Target, a NADAR family protein from Tsukamurella spumae (possibly one domain of it): MRVIDSFRGEHFFLSNFYPVGIRFRGNIFPSAEHAFMSAKTADERRIEAIRTAATPADAQRIGRSVPLVPDWDRIRFDVMAEVITAKFD

Starting antibody Fv, VH and VL: VH: QVQLQESGAEVMKPGASVKISCKATGYSINRYGMEWMKQRPGGGLEYIGEIWPLLDIVYYNEKFKGKATFTADTSSNTAYMQLSSLTSEDSAVYYCARRYDANYYWGQGTTLTVSS VL: DIELTQSPATLSVTPGDSVSLSCRASQSVKSSLHWYQQKSHEPPRLLIKYANQLQSGIPSRFSGSGSGTDFTLSINSVETEDFGMYFCGQGKSMPITFGGGTKLEIK

Co-folded model of the target and the binder:
């Protein structure tokens, strides 16, 4: 078990960018990064823009500018765990 | 049903270490984060930190870095918190909790008394 | 860290009274403020989430209001089962923090 002081570890980056269809919260996303970034906002237009982004890097860029759901800092690890679970199911 | 069962009350001397267990039933601790909280008598809760076995990470509130250490044994579905270098300031009730939305499944609490 | 200050510390009332409990944040938490009830020797129970959303199974006599830094929990016509401790908690910024509590006690 690793103590981390940031979410940006190399393992998270590589795993999230792998192209794989992920069924997450009623949508299909092209990577874990797309799914993760879509959970930052409740704005459906922003979610669709993220889902259809050409690359995980584009999804991340869009996700950095969205209006955040309440408690995002508190729940982001919950969201990542949910996305990873959906990726391997 | 989701249940969290903590280890029993502890009476410890200053300078010792203690390890509190939190056994989960009704779900796998590999799938969900476990939070740890401190509550002094008559006071509010203090967030200590959380462990994510699936993500292979732990996160500590800066206030508790060096005081608390989290581990998990997914084969026994049990999370642990160790408190080191105990002082009277560590006397409190300690909760494990699993978050869902703004709510929690709580352990029953473990009372720690540190006395000379 | 975001400090949450609850007032009053103690509120003595008779069943049937209506009351308001205050929680003030040291900086804006937007709507990320939650209210919990705690009875003696029990863990907390969620009452209101995100400032004003009543949790499923909680009586409608409980309501929440406010945003930003100033929040209120209201109990309309207090019942005997309502006596205990009340805490606010914020989820806006890590580490999450809680208020020191308001004790609601029988007069």

Residues are numbered sequentially along each chain. Binder residues carry the label VH or VL; all others named here belong to the target. The modelled site joins the target's first residues, M1 to I4, to a stretch running from P70 to T85. VH covers most of it. L54 and L55 in CDR-H2 rest on a greasy patch of F77, M80, A81 and I84, while D56 and V58 pair backbone to backbone with R2 and I4. In CDR-H3, R99 forms a salt bridge with D78 but also sits near the like-charged R74. VL lies over P70, D71, D73 and R74.

Every structure and every outcome below is computed, not measured in a laboratory. Each mutant is compared with the baseline, the best design so far.

The first mutant combines VH L55P with VH A102G. L55, in CDR-H2, packs against F77 and M80; A102, in CDR-H3, only brushes R74. The modelled interaction gets far weaker, and the baseline stays. The mutant has no dependable predicted placement, so its new contacts cannot be read. Proline's rigidity may disturb the CDR-H2 loop, but the pair leaves the blame unassigned.

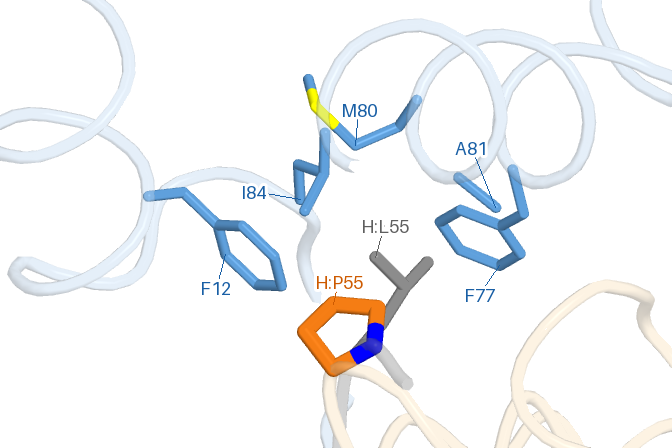
VH L55P beside target F77, M80 and I84, laid onto the earlier design's pose, with the old side chain gray, the new one orange and the target blue. The close-ups each come from a single predicted structure, whose polar contacts are dashed; a bond that most other predictions lack is treated as absent in the text.

VH L55P returns, now with VL K92R. K92 sits in CDR-L3 and makes only slight contact with D71 and D73. This mutant also underperforms by a wide margin in silico, leaving the baseline unchanged. Again the model gives no trustworthy arrangement. Proline is common to both losses, which makes it a reasonable suspect, though neither mutant tests it alone.

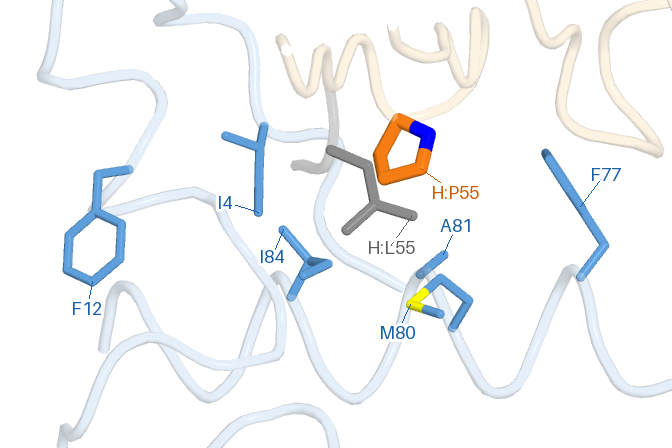
VH L55P near target F77, M80, A81 and I84.

Next come VH L55Q and VH V58T. L55 still covers F77 and M80, and V58 touches M1 and V3 while its backbone bonds with R2 and I4. The predicted interaction weakens greatly, so the baseline is kept. The new side chains cannot be placed with confidence. Both substitutions put polar groups where hydrophobic ones were, a plausible cost on a greasy surface, but their shares cannot be separated.

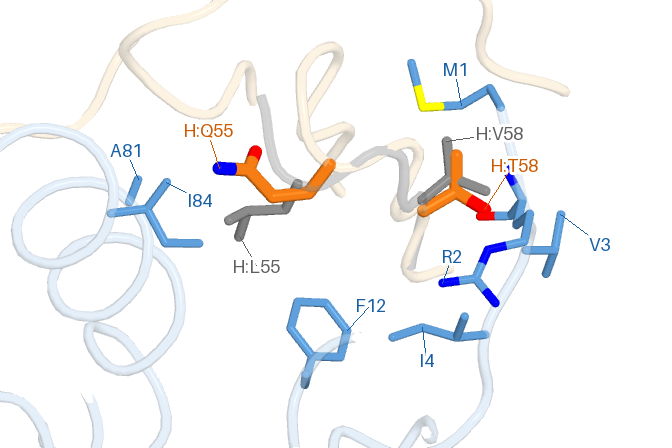
VH L55Q and V58T near target M1, V3, A81 and I84, laid onto the earlier design's pose.

VH Y104M is a single substitution in CDR-H3, where Y104 hydrogen-bonds to R74. The mutant underperforms in silico, by a plain rather than a large margin, and is not carried forward. No reliable pose shows what M104 does instead. Methionine lacks tyrosine's hydroxyl and cannot replace its side-chain hydrogen bond, which may account for some of the loss.

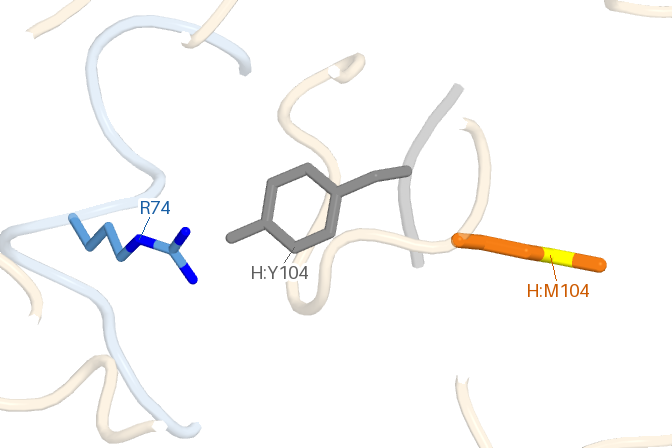
VH Y104M next to target R74.

In CDR-L1, VL H34N replaces a histidine that hydrogen-bonds to D71. The computed result is essentially level with the baseline, which remains in place. N34 makes no lasting contact with the target, and VL Y50 also loses its packing on D71. Since the prediction barely moves, these D71 contacts probably contribute little by themselves.

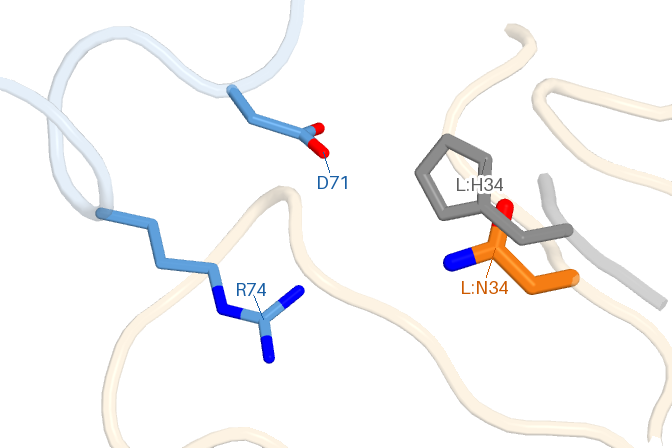
VL H34N facing target D71 and R74.

VL G91A adds a single methyl group in CDR-L3, at a glycine that lightly touches D71 and R74. The modelled interaction becomes far weaker, and the baseline stands. The mutant's placement is too uncertain to interpret. Because this substitution is alone, the loss belongs to it; a likely reading is that there is little spare room here for a side chain.

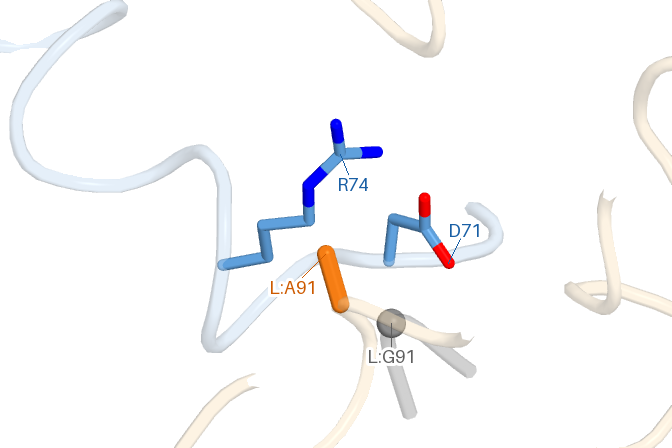
VL G91A close to target D71 and R74, laid onto the earlier design's pose.

VH L55Y and VH V58K are tried together. The leucine packs on F77 and M80; the valine packs on M1 and V3 and takes part in the backbone pairing with R2 and I4. In silico this mutant falls far behind the baseline, which is retained. Its contacts cannot be resolved confidently. Lysine brings a charge to a spot where valine met hydrophobic side chains, a probable handicap, though tyrosine's part remains unknown.

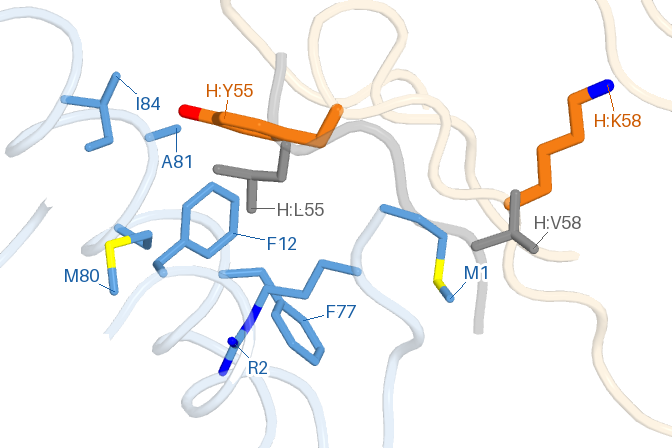
VH L55Y and V58K near target M1, R2, F77 and M80.

VL M94D changes a CDR-L3 methionine that packs on D73 and R74. The mutant underperforms, clearly though not drastically, and the baseline is unchanged. Where D94 would settle is not clear from the model. It places a negative charge near D73, and that repulsion may outweigh any attraction to R74.

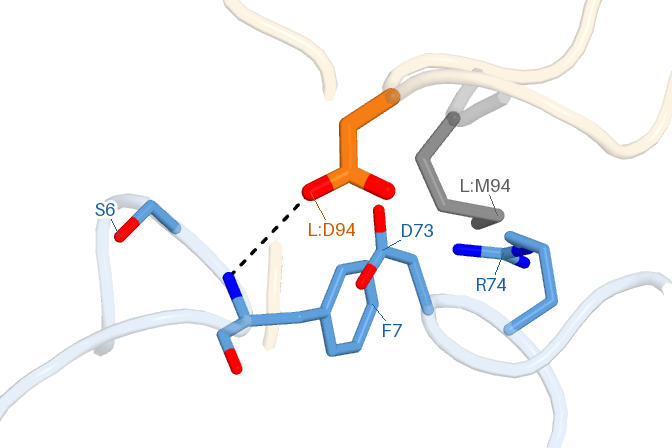
VL M94D near target F7, D73 and R74.

One substitution on each chain follows: VH I51L, at a CDR-H2 residue packed on M1, and VL Y50W, at a CDR-L2 residue packed on P70 and D71. The predicted interaction is much weaker, so neither is kept. Both replacements remain largely hydrophobic, yet the model finds no convincing placement. The contacts do not explain the size of the loss, nor which substitution causes it.

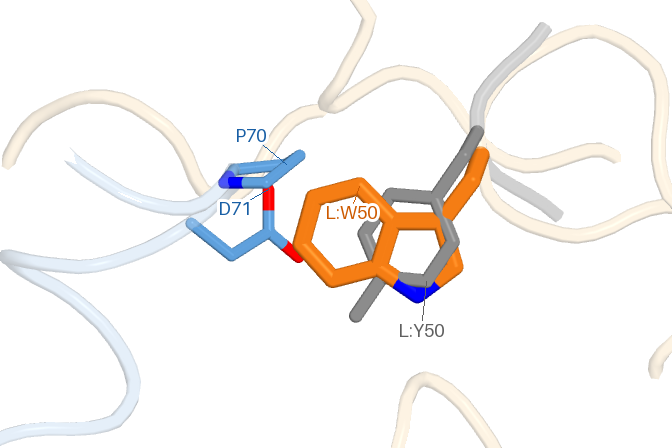
VL Y50W against target P70 and D71, laid onto the earlier design's pose.

VH R31H and VH W52Y alter CDR-H1 and CDR-H2. R31 packs on T85, and W52 spreads over F77, D78 and A81. This mutant outperforms in silico, and both substitutions enter the new baseline. H31 now hydrogen-bonds to T85, while Y52 keeps F77 and D78 but gives up A81. Tyrosine, both aromatic and polar, plausibly suits a phenylalanine beside an aspartate. The gain belongs to the pair, since neither substitution is tested alone.

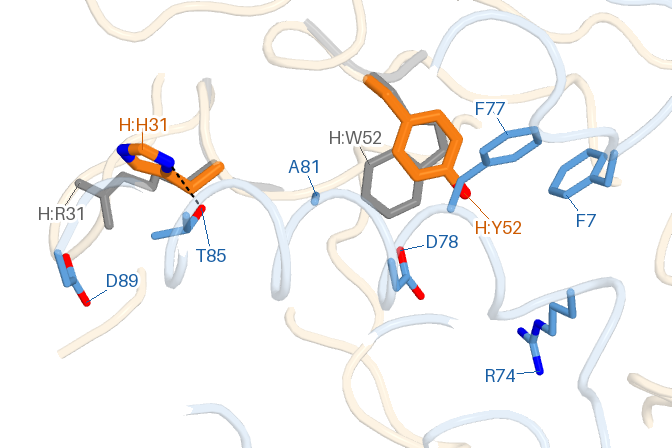
VH R31H and W52Y near target F77, D78, A81 and T85.

On this new baseline, VL Y50I is joined to VL G91Q. Y50 packs on P70 and D71, and G91 barely meets D71 and R74. The modelled interaction gets weaker, and the baseline holds. I50 keeps P70 but loses D71, whereas Q91 now packs on both D71 and R74. Extra contact at 91 evidently does not rescue the mutant; losing tyrosine's aromatic, polar side chain may contribute.

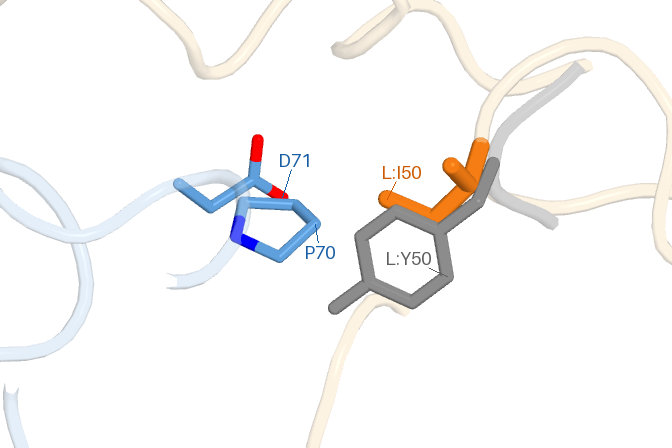
VL Y50I beside target P70 and D71.

VH D56Q swaps a charged CDR-H2 side chain for a neutral one. D56 packs on M1, hydrogen-bonds to its backbone, and shares a backbone-to-backbone bond with R2. The prediction is about even, so the baseline is not replaced. Q56 loses its contacts with M1 but keeps the R2 pairing, and VH H31 gains packing on T85. The preserved backbone bond may help explain why so little changes.

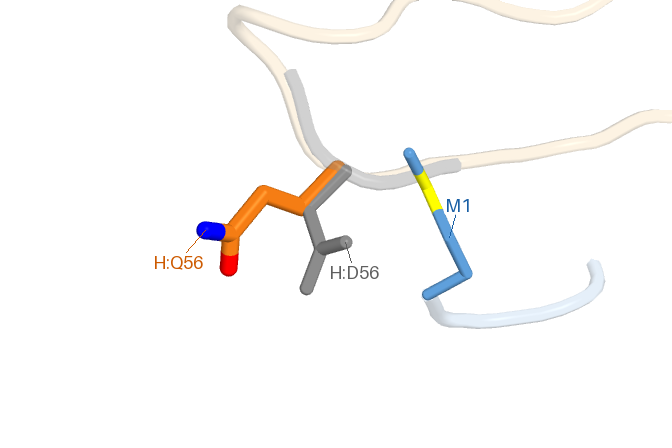
VH D56Q near target M1.

VH R99Y goes to the centre of CDR-H3. R99 packs on R74, hydrogen-bonds to that residue's backbone and forms a salt bridge with D78, all with R74's like charge close by. The mutant performs on par with the baseline and is not adopted. Y99 packs on R74 and I75 instead. Elsewhere, the VH H31 bond to T85 and the VL S32 bond to D71's backbone disappear. Removing the like-charge contact may roughly offset losing the salt bridge.

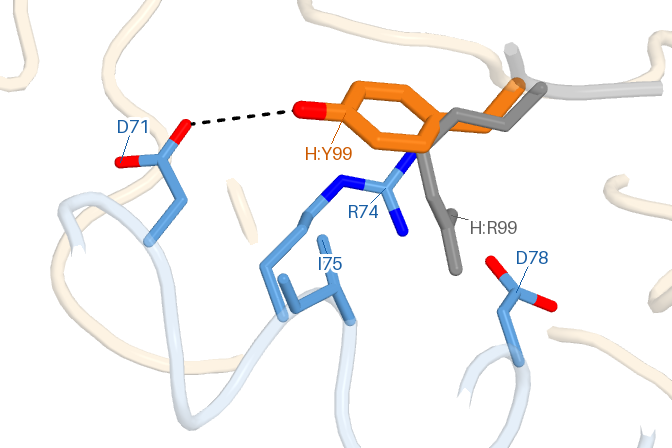
VH R99Y among target R74, I75 and D78.

VH R99K tests another residue at the same position, starting from the same arginine and its contacts with R74 and D78. Here the modelled interaction gets stronger, and K99 joins the baseline. Lysine keeps the D78 salt bridge, the packing on R74 and the bond to its backbone, but the close like-charge contact is no longer seen. Easing that repulsion while keeping the salt bridge is a likely reason. VH D101 also gains a bond from its backbone to R74, and VH Y104 loses its own, so that tyrosine bond is not indispensable.

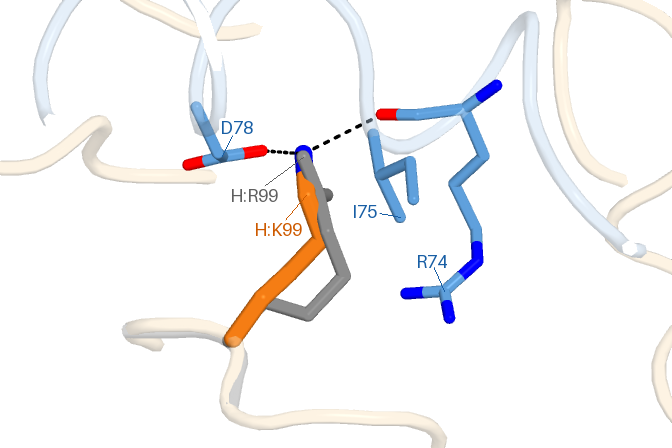
VH R99K between target R74 and D78.

VL S32K and VL G91V come next. S32 hydrogen-bonds to D71, including its backbone, and G91 only grazes D71 and R74. In silico the mutant is far worse than the baseline, which carries on unchanged. No believable placement emerges. A lysine near D71 might look attractive on charge alone, so the cause is unclear, and the two substitutions cannot be told apart.

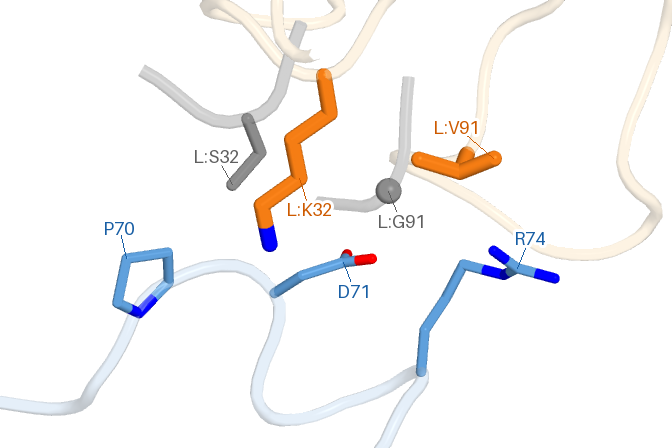
VL S32K and G91V near target P70, D71 and R74.

VH D56G and VH K99L remove two charged side chains. D56 contacts M1, and K99 links R74 and D78. The mutant underperforms in silico, so the baseline keeps both originals. G56 retains only the backbone pairing with R2, and L99 still packs on R74 but cannot form the salt bridge. VH Y52 loses a hydrogen bond to D78 and D101 its backbone bond to R74, while G33 gains a backbone bond to D78 and Y104 regains R74. The missing charge at 99 is a plausible cause, but D56G clouds the test.

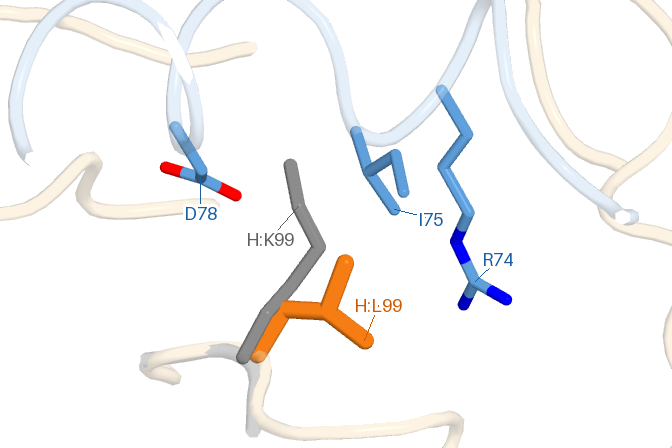
VH K99L near target R74, I75 and D78.

VH G33T, a lone substitution in CDR-H1, replaces a glycine that lightly touches D78. The modelled interaction gets much weaker, and the baseline remains. The model offers no secure position for T33. Threonine is bulkier than glycine, so crowding is a fair inference, though it cannot be seen directly.

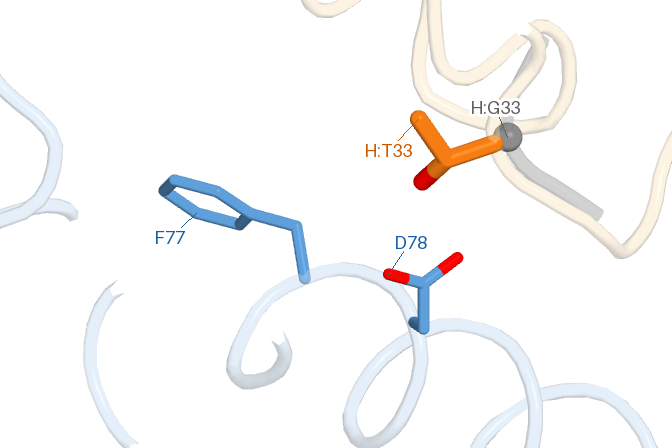
VH G33T near target F77 and D78, laid onto the earlier design's pose.

VL Y50S and VL G91Y shift bulk from one VL position to another. Y50 packs on P70 and D71, while G91 makes only faint contact with D71 and R74. This mutant, too, underperforms severely in silico, and the baseline is left as it was. Its pose is not dependable. Serine is too small to replace tyrosine's broad surface, which may matter, but the new tyrosine at 91 could be equally responsible.

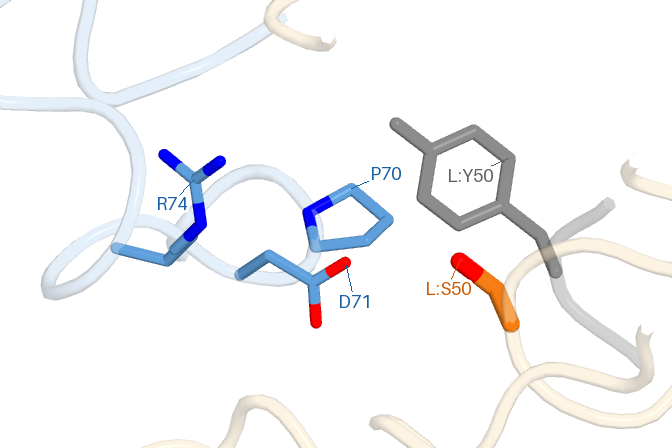
VL Y50S near target P70, D71 and R74.

The best design therefore carries VH R31H, W52Y and R99K, and its predicted interaction is far stronger than the starting antibody's, with moderate confidence in the modelled interface.

Final antibody Fv, VH and VL: VH: QVQLQESGAEVMKPGASVKISCKATGYSINHYGMEWMKQRPGGGLEYIGEIYPLLDIVYYNEKFKGKATFTADTSSNTAYMQLSSLTSEDSAVYYCARKYDANYYWGQGTTLTVSS VL: DIELTQSPATLSVTPGDSVSLSCRASQSVKSSLHWYQQKSHEPPRLLIKYANQLQSGIPSRFSGSGSGTDFTLSINSVETEDFGMYFCGQGKSMPITFGGGTKLEIK

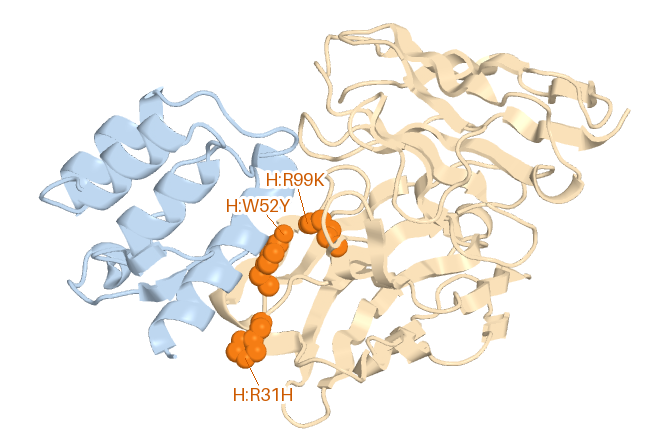
The whole final complex, with the target pale blue, the binder pale orange and the side chains that differ from the start shown as orange spheres.

What the predictions favor is a VH-led interface with a hydrophobic core and a few well-placed charges. VH L54 and L55 cover F77, M80, A81 and I84. Proline, glutamine and tyrosine at 55 all appear in much weaker mutants, always with a partner, so keeping leucine is prudent rather than proven. L54 is never varied; its importance is read from its contacts alone. VH V58 meets M1 and V3 and helps pair with the target's first strand of residues; a small hydrophobic side chain looks safest there. At VH 56 the side chain seems more negotiable, as glutamine does about as well as aspartate.

VH 99 favors a positive charge that reaches D78 without crowding R74: lysine does better than arginine, and tyrosine only matches arginine. Tyrosine at VH 52 and histidine at VH 31 are favored as a pair. VH G33 and VL G91 are best left as glycine, since even modest side chains there predict large losses.

On VL, Y50 covers P70 and D71, and every mutant that replaces it is weaker, though never in isolation. M94 suits D73 and R74 better than an aspartate does. H34 tolerates asparagine, so its bond to D71 looks optional. The main things to avoid are added bulk at the two glycines, a negative charge at VL 94, and polar or charged replacements in the hydrophobic part of CDR-H2.